Nanobody substitutions against a PRC-barrel domain protein

The target, a PRC-barrel domain-containing protein from the TACK group (possibly one domain of it): MSSQEEETRTAYGFSIGDKVITDLGVLGTVEDIIDVQGKPYLLIRWKNKSKGAYGFEEIKRYGIKRAPS

The starting nanobody: QVQLVESGGGLVQAGDSLRLACAASGIAFDFYDMGWFRQAPGKEREYIARIDTDGDSTYYADSVKGRYTISRDNAKNTAYLQMNSLKPEDTANYYCAAELYNPGYRGTPLAEYWGQGTQVTVSS

Computed backbone of the complex, before any changes:
């Protein structure tokens, strides 16, 4: 594991721990990435403390992108 | 497959209580708000209660406030609706819904999944 000192799961171009932003400027953090019936979902906690599970279609629908650090 | 299955409906007398349950499978349950809706014959579907992912925040329609209590048990992937002091006008099909927080719009959460409904009939 010398090239990966900490294992980080990724899906749809996102990694656990990534900061994200929506088209309306809502900020969140990818807390985990899980499989639901064979498809990856991002578990995101938003700045207002709400959380949700977002798959490929939801990421497109809400314009979820990696945020500049 | 995502499934939401309501149970606990039935025929009761005015003044009685009922507890509905909504058992979920196939979703990350603790990442969805849970809502209850009802629809009486000839009427529009009414949004009657909601509970957030952690159980910390609730909403109730005025028509049921003080009589109904929503709760959830995330370990059992189940939401509940305790209905007290039932009235004939509470007669309806009751539906649970799993709602995804919409970060791109500050409006009402969107129901992603719906149950099939359970009938509650309250006789006078």
């Amino acid at each position: 594991m010398s090239s990966q000192e900490e294992e980080t799961r990724t899906a749809y171009g996102f990694s656990i721990g990534d900061k994200v932003i929506t088209d309306l400027g809502v900020l969140g953090t990818v807390e985990d990435i899980i499989d639901v019936q064979g498809k990856p979902y991002l578990l995101i906690r938003w700045k207002n403390k709400s959380k949700g599970a977002y798959g490929f279609e939801e990421i497109k629908r809400y314009g979820i992108k990696r945020a500049p650090s | 497959q995502v499934q939401l299955v309501e149970s606990g409906g039935g025929l009761v007398q005015a003044g009685d209580s009922l507890r509905l349950a909504c058992a979920a499978s196939g979703i990350a349950f603790d990442f969805y708000d849970m809502g209850w809706f009802r629809q009486a014959p000839g009427k529009e579907r009414e949004y009657i209660a909601r509970i957030d992912t952690d159980g910390d925040s609730t909403y109730y329609a005025d028509s049921v406030k003080g009589r109904y209590t929503i709760s959830r048990d995330n370990a059992k992937n189940t939401a509940y609706l305790q209905m007290n002091s039932l009235k004939p006008e509470d007669t309806a099909n009751y539906y649970c819904a799993a709602e995804l927080y919409n970060p791109g719009y500050r409006g009402t959460p969107l129901a992603e999944y719906w149950g099939q409904g359970t009938q509650v009939t309250v006789s006078s």

The site lay mostly on the target's strands, along with nearby loops and helical E58, R61 and Y62. The nanobody's CDR1 sat by target L43 and K51 to A53, CDR2 met K51, and CDR3 stretched across W46, Y54 and the helix. Numbering is sequential along each chain, with no antibody scheme.

All structures and binding outcomes here were computed, not measured. Every substitution was made in the nanobody, on the best design so far (the parent).

The first design tested L100->Y with E112->F, and predicted binding was greatly diminished. In CDR3, L100 had rested against target G52, A53, Y54 and E58, while E112 formed a salt bridge with target R61. The variant had no reliable placement, so neither aromatic could be singled out.

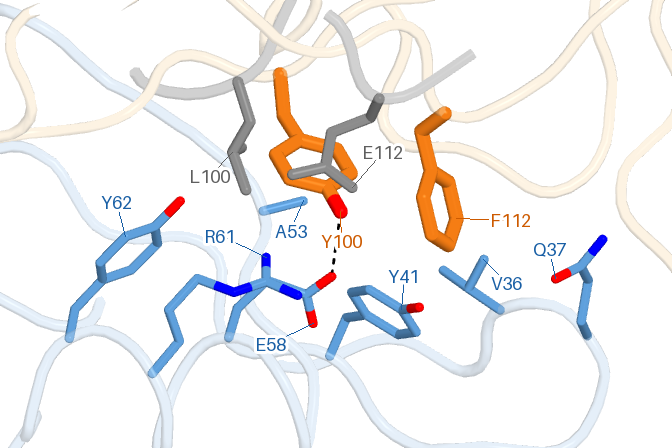
L100->Y and E112->F near target A53, E58 and R61, with old side chains gray, new ones orange and target residues blue. In every panel, a dashed line is a polar contact in that particular model; the text goes by what most predictions agree on, which may be fewer bonds.

With F31->L, predicted binding came out far weaker than for the parent. This CDR1 ring had lain against target L43, K51 and G52, and the variant could not be docked convincingly. Simply keeping a hydrophobic side chain there was apparently not enough.

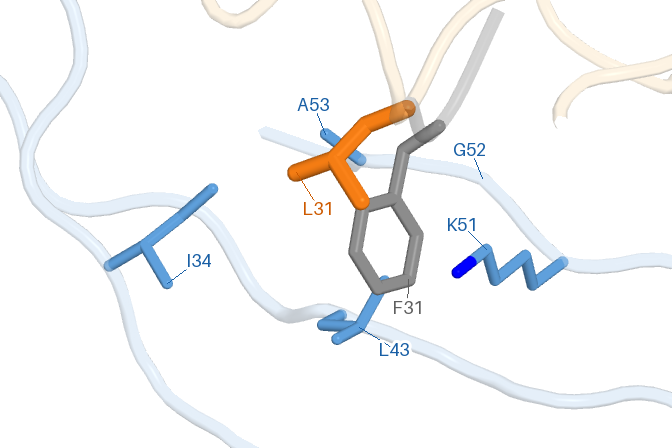
F31->L beside target L43, K51 and G52.

For A28->P with A111->P, the computed verdict was strongly favorable, and this became the parent. In CDR1, A28 had only grazed target I34 and A53, whereas proline nestled among I34, V36, Y41, L43 and A53. Its compact, nonpolar ring plausibly suited that hydrophobic patch. Position 111 made no lasting contact either way, but proline could have stiffened CDR3, so the credit stayed with the pair.

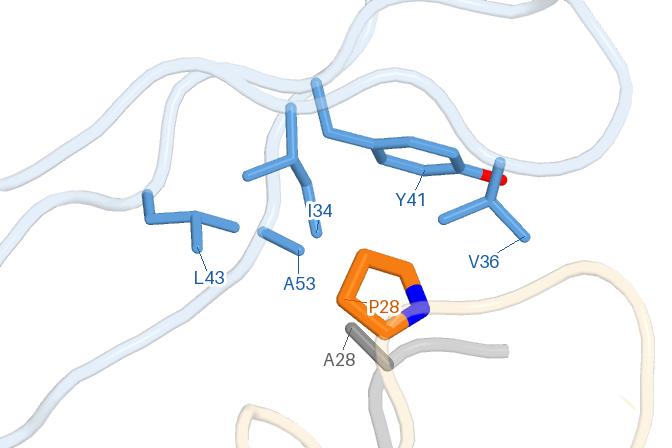
A28->P among target I34, V36, Y41, L43 and A53.

Next to the parent, the I27->Q, G104->Y variant was predicted to bind far worse. I27 had brushed target V36 and Y41, and G104 had brushed L24. No dependable pose emerged, and those faint contacts did not explain the loss.

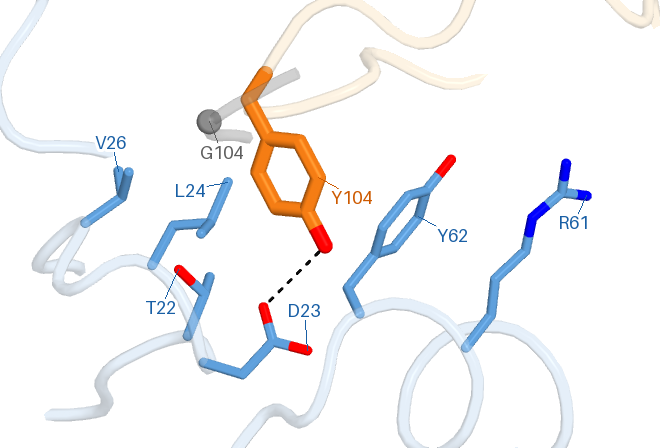
G104->Y near target T22, D23, L24 and V26.

The next design combined P28->I with D30->E, and modelled binding was sharply reduced. Isoleucine kept target I34 and V36 but lost Y41, L43 and A53, and binder Y32 also left A53. Position 30 stayed at the fringe of target K51. Proline's shape may have mattered more than hydrophobicity alone.

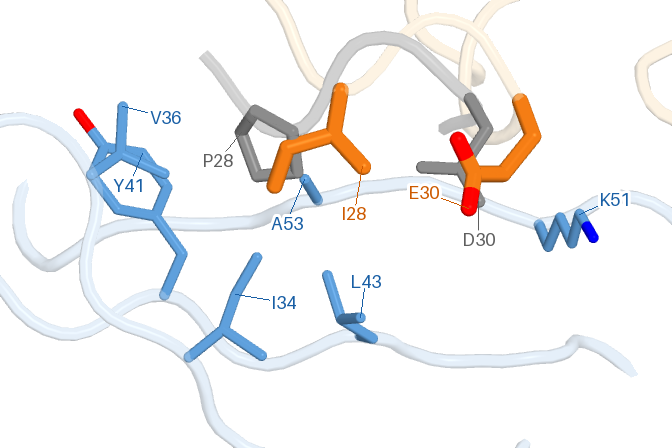
P28->I and D30->E by target I34, V36, L43 and K51.

With Y32->M and T53->W, predicted binding came out weaker. Methionine gave up the tyrosine's contact with target A53, while tryptophan in CDR2 leaned on target K51 as threonine had. Binder D54 lost its salt bridge to that lysine, and P28 slipped off target I34 and L43. Either substitution could have disturbed the fit.

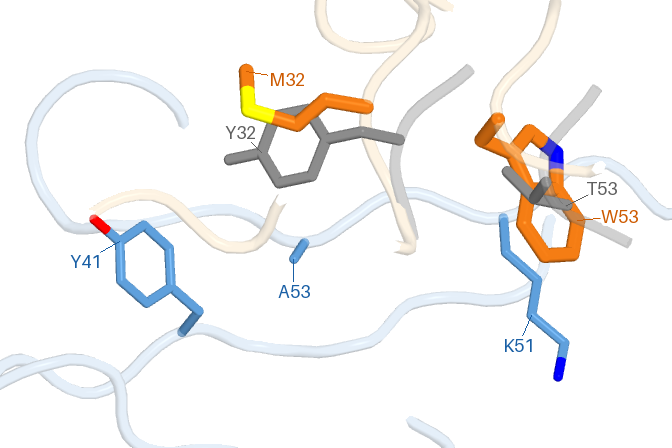
T53->W and Y32->M near target K51 and A53.

For Y105->R, the computed verdict was favorable, and it was carried forward. The tyrosine had no stable partner. Arginine formed a salt bridge with target D23, lay along L24 and Y62, and hydrogen-bonded to the backbone of R61. Binder N102 gained a hydrogen bond to target Y62, although P28 lost Y41 and A53. A long, positively charged side chain seemed to suit this mix of acidic and hydrophobic surface.

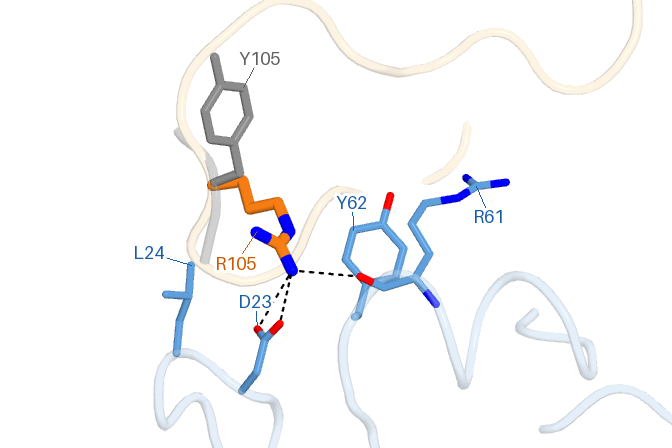
Y105->R with target D23, L24, R61 and Y62.

Compared with that parent, the I27->G, G104->N variant was expected to bind much worse. Position 27 remained peripheral, and asparagine added hydrogen bonds to target T22 and D23. However, the pose shifted and binder P28 lost target I34 and L43. The new bonds may have come at the expense of the wider fit.

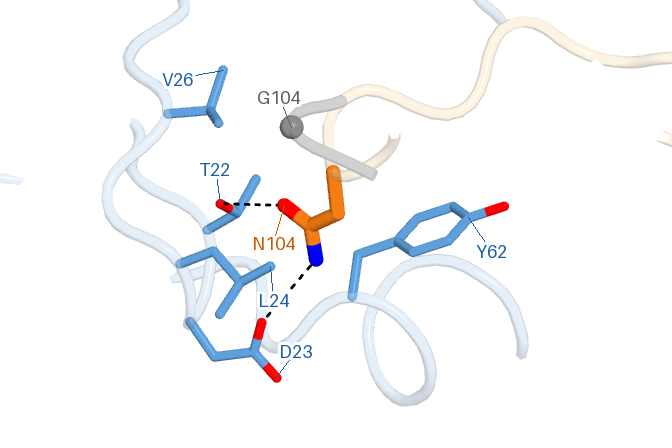
G104->N beside target T22, D23 and L24.

Then came F31->G with Y101->K, which left predicted binding essentially unaffected, so the parent stayed. Glycine gave up the ring's contacts but made a backbone-to-backbone hydrogen bond with target A53. Lysine kept target S50 and the backbone bond to Y54, while losing W46 and N48. Perhaps glycine let the main chain approach closely enough to compensate, an option leucine at 31 may have lacked.

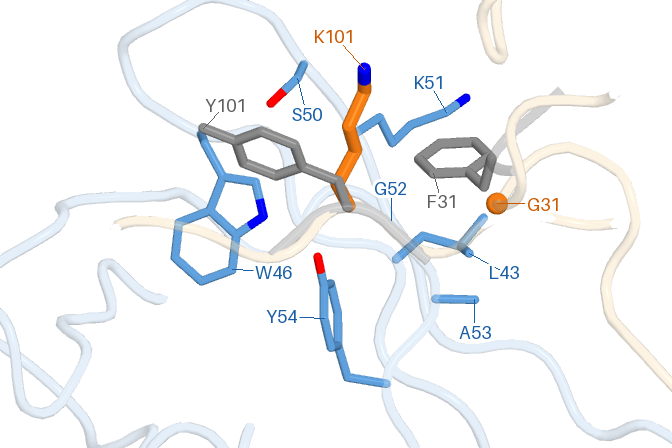
Y101->K and F31->G near target W46, S50, A53 and Y54.

With P28->T and R105->N, predicted binding came out far weaker, and no trustworthy pose was found. This removed both the proline against target I34, V36 and L43 and the arginine paired with target D23. Small polar residues probably replaced them poorly, though their separate costs were unknown.

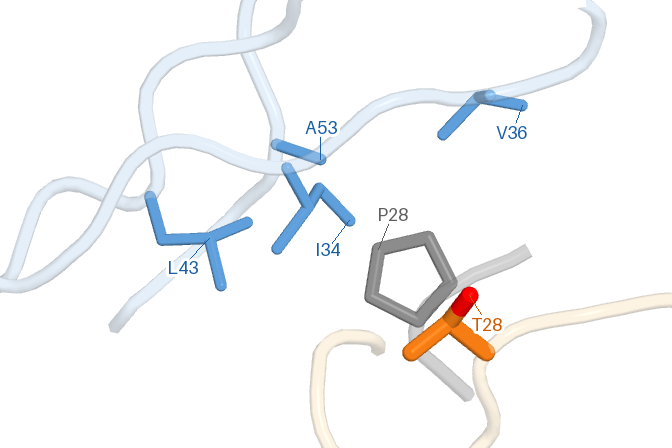
P28->T by target I34, V36 and L43.

For D30->G with F31->I, the modelled verdict was strongly unfavorable. D30 had only skimmed target K51, while F31 had covered L43, K51 and G52. The variant's placement was uncertain. The result echoed leucine at 31, although the added glycine could also have contributed.

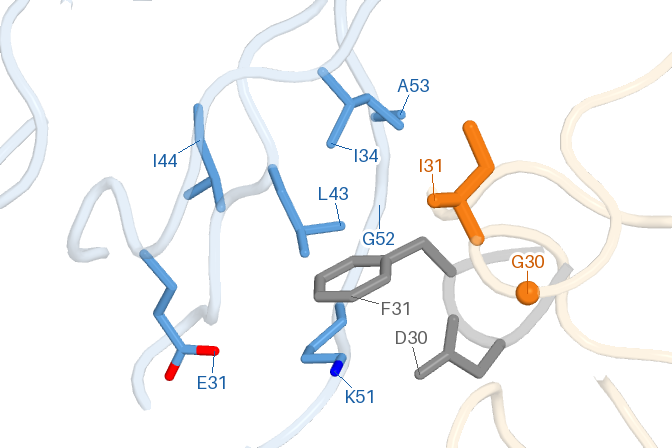
F31->I and D30->G near target L43, K51 and G52.

Next to the parent, the G26->E, R105->F variant was predicted to bind far worse. Glutamate reached target Q37, but phenylalanine found no lasting partner, and binder N102 lost its hydrogen bond to target Y62. Like the original tyrosine, this uncharged ring could not reproduce arginine's pairing with target D23.

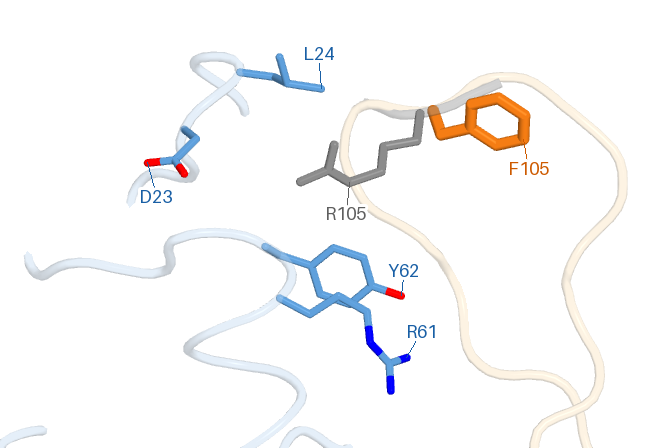
R105->F near target D23, L24, R61 and Y62.

Another design paired P28->S with E112->K, and computed binding was greatly diminished. Serine barely reached target I34 and L43 and lost V36. Lysine traded the salt bridge with target R61 for one with E58, plus a hydrogen bond to Y41. Since position 112 still had partners, the poorly covered hydrophobic patch looked the likelier cause.

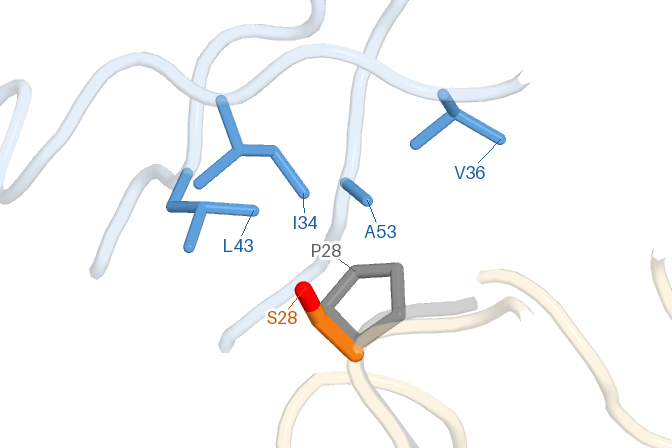
P28->S by target I34, V36 and L43.

With Y101->H and R105->I, predicted binding came out much weaker. Histidine hydrogen-bonded to target S50 and kept the backbone bond to Y54, but lost W46 and N48. Isoleucine retained none of arginine's contacts. Elsewhere, binder D54 lost its salt bridge to target K51, and L100 left G52 and A53, so the disruption spread beyond either position.

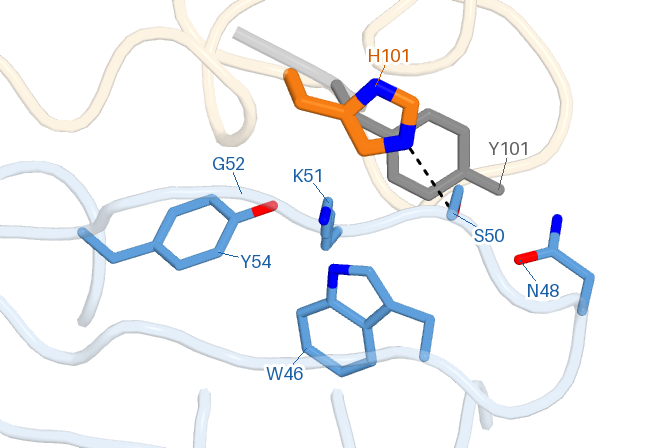
Y101->H among target W46, N48, S50 and Y54.

For N102->S with E112->K, the computed verdict was favorable, giving a new parent. Serine kept asparagine's hydrogen bond and close contact with target Y62. Lysine again engaged target E58 and Y41, where glutamate had paired with R61 while sitting near the like-charged E58. Binder D30 also gained a backbone hydrogen bond to target K51. Removing charge repulsion was a tempting explanation, but this design could not separate the substitutions.

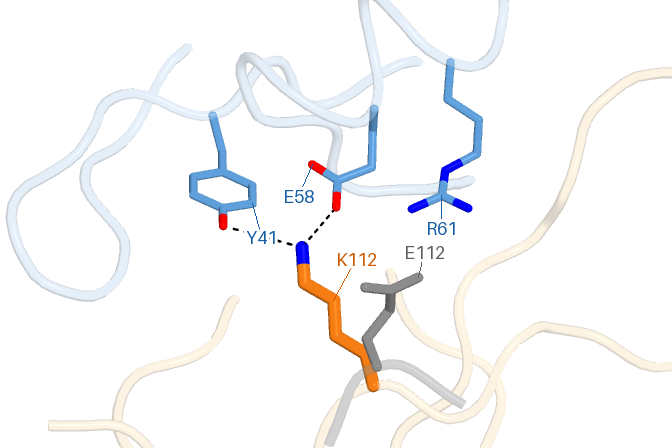
E112->K with target Y41, E58 and R61.

Against this parent, the L100->M, S102->Y variant was expected to bind far worse. Methionine kept target Y54 and E58 but lost G52 and A53. Tyrosine reached target D23 and L24, yet binder P103 lost Y54 and Y62, and R105 also lost Y62. The larger ring may have crowded its neighbors, or methionine may have seated the loop less well.

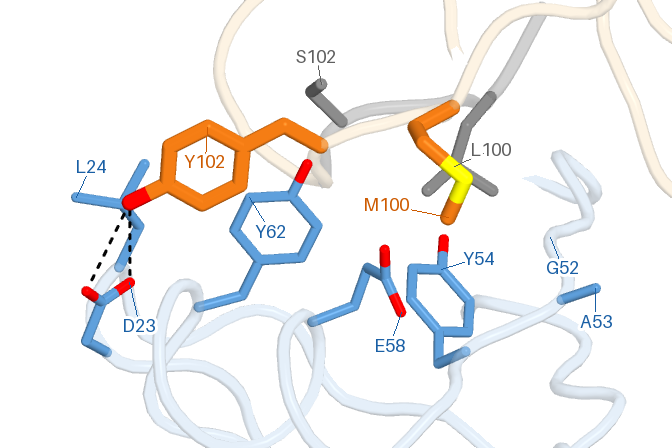
L100->M and S102->Y near target D23, A53, Y54 and Y62.

The following design tested T53->E with Y101->F, and predicted binding was diminished. Glutamate added a hydrogen bond to the backbone of target K51. Phenylalanine kept target W46, S50 and Y54 but, lacking a hydroxyl, lost the bond to N48. Binder P28 also left target V36. Since the K101 design had lost N48 at no net cost, the hydroxyl alone was an uncertain explanation.

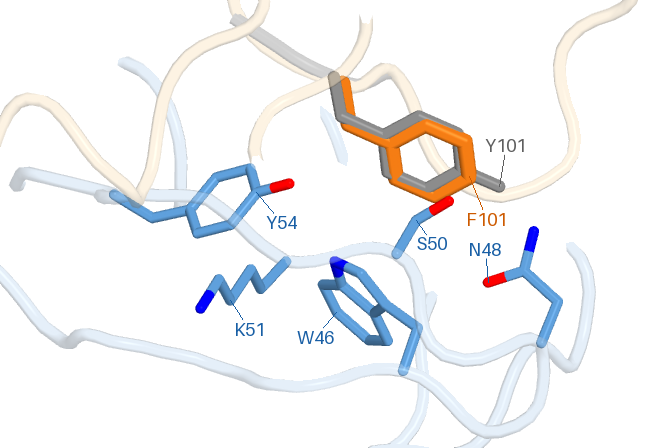
Y101->F beside target W46, N48, S50 and Y54.

With F31->E, predicted binding came out far weaker. Glutamate formed a salt bridge with target K51 and still touched L43, but lost G52. Binder P28 came off target L43, and D30 lost its backbone bond to K51. The charge pair apparently could not make up for the poorer fit around it.

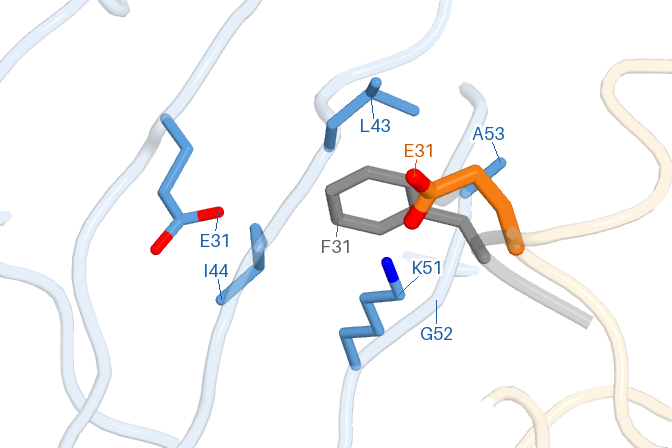
F31->E near target L43, K51 and G52.

For the reversion K112->E, the computed verdict was neutral, and the parent was kept. Glutamate exchanged target Y41 and E58 for its old salt bridge with R61, and binder Y113 gained a hydrogen bond to target Q37. Either charge could find a partner here. That pointed to N102->S as the likelier source of the earlier gain, though its nearly unchanged contacts did not explain why.

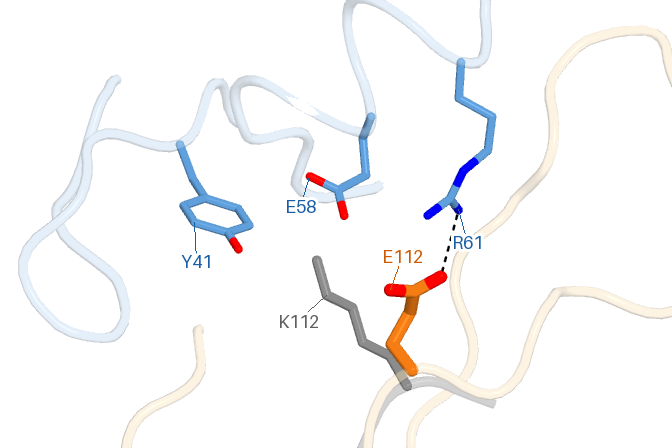
K112->E with target Y41, E58 and R61.

The best design overall carried A28->P, N102->S, Y105->R, A111->P and E112->K. It had a confidently modelled interface and was predicted to bind far better than the starting nanobody.

Its sequence: QVQLVESGGGLVQAGDSLRLACAASGIPFDFYDMGWFRQAPGKEREYIARIDTDGDSTYYADSVKGRYTISRDNAKNTAYLQMNSLKPEDTANYYCAAELYSPGRRGTPLPKYWGQGTQVTVSS

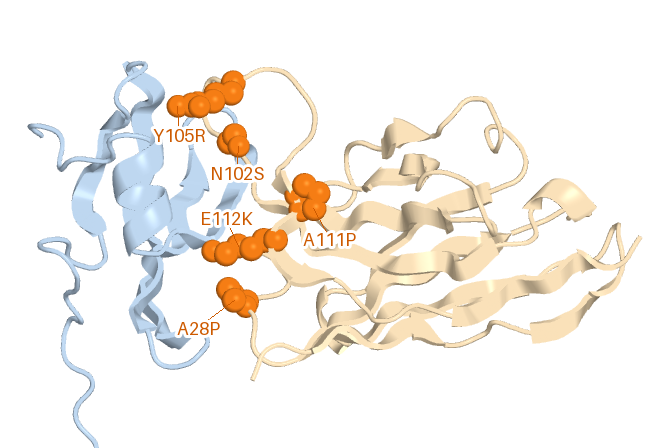
The final complex, with the target pale blue, the binder pale orange and side chains that differ from the start as orange spheres.

For this target, the predictions favored proline at binder position 28, against the target's I34, V36 and L43, and arginine at 105, along L24 and Y62. Arginine's salt bridge to target D23 was absent from the final model, so its reach may matter as well as its charge. They also favored a small hydrogen-bonding residue at 102, facing target Y62. L100, Y101 and P103 formed the central contact around target W46 and Y54, although P103 was never varied. F31, T53 and D54 surrounded target K51, with Y32 on A53. Position 112 accepted either lysine or glutamate.

The predictions argued against leucine or glutamate at 31, where only glycine, tested alongside K101, matched the ring. Designs that replaced P28, R105, L100, or I27 and G104 together all scored much lower, though always with two substitutions at once. The models favored preserving the fit of both loops over adding a hydrogen bond or salt bridge that disturbed it.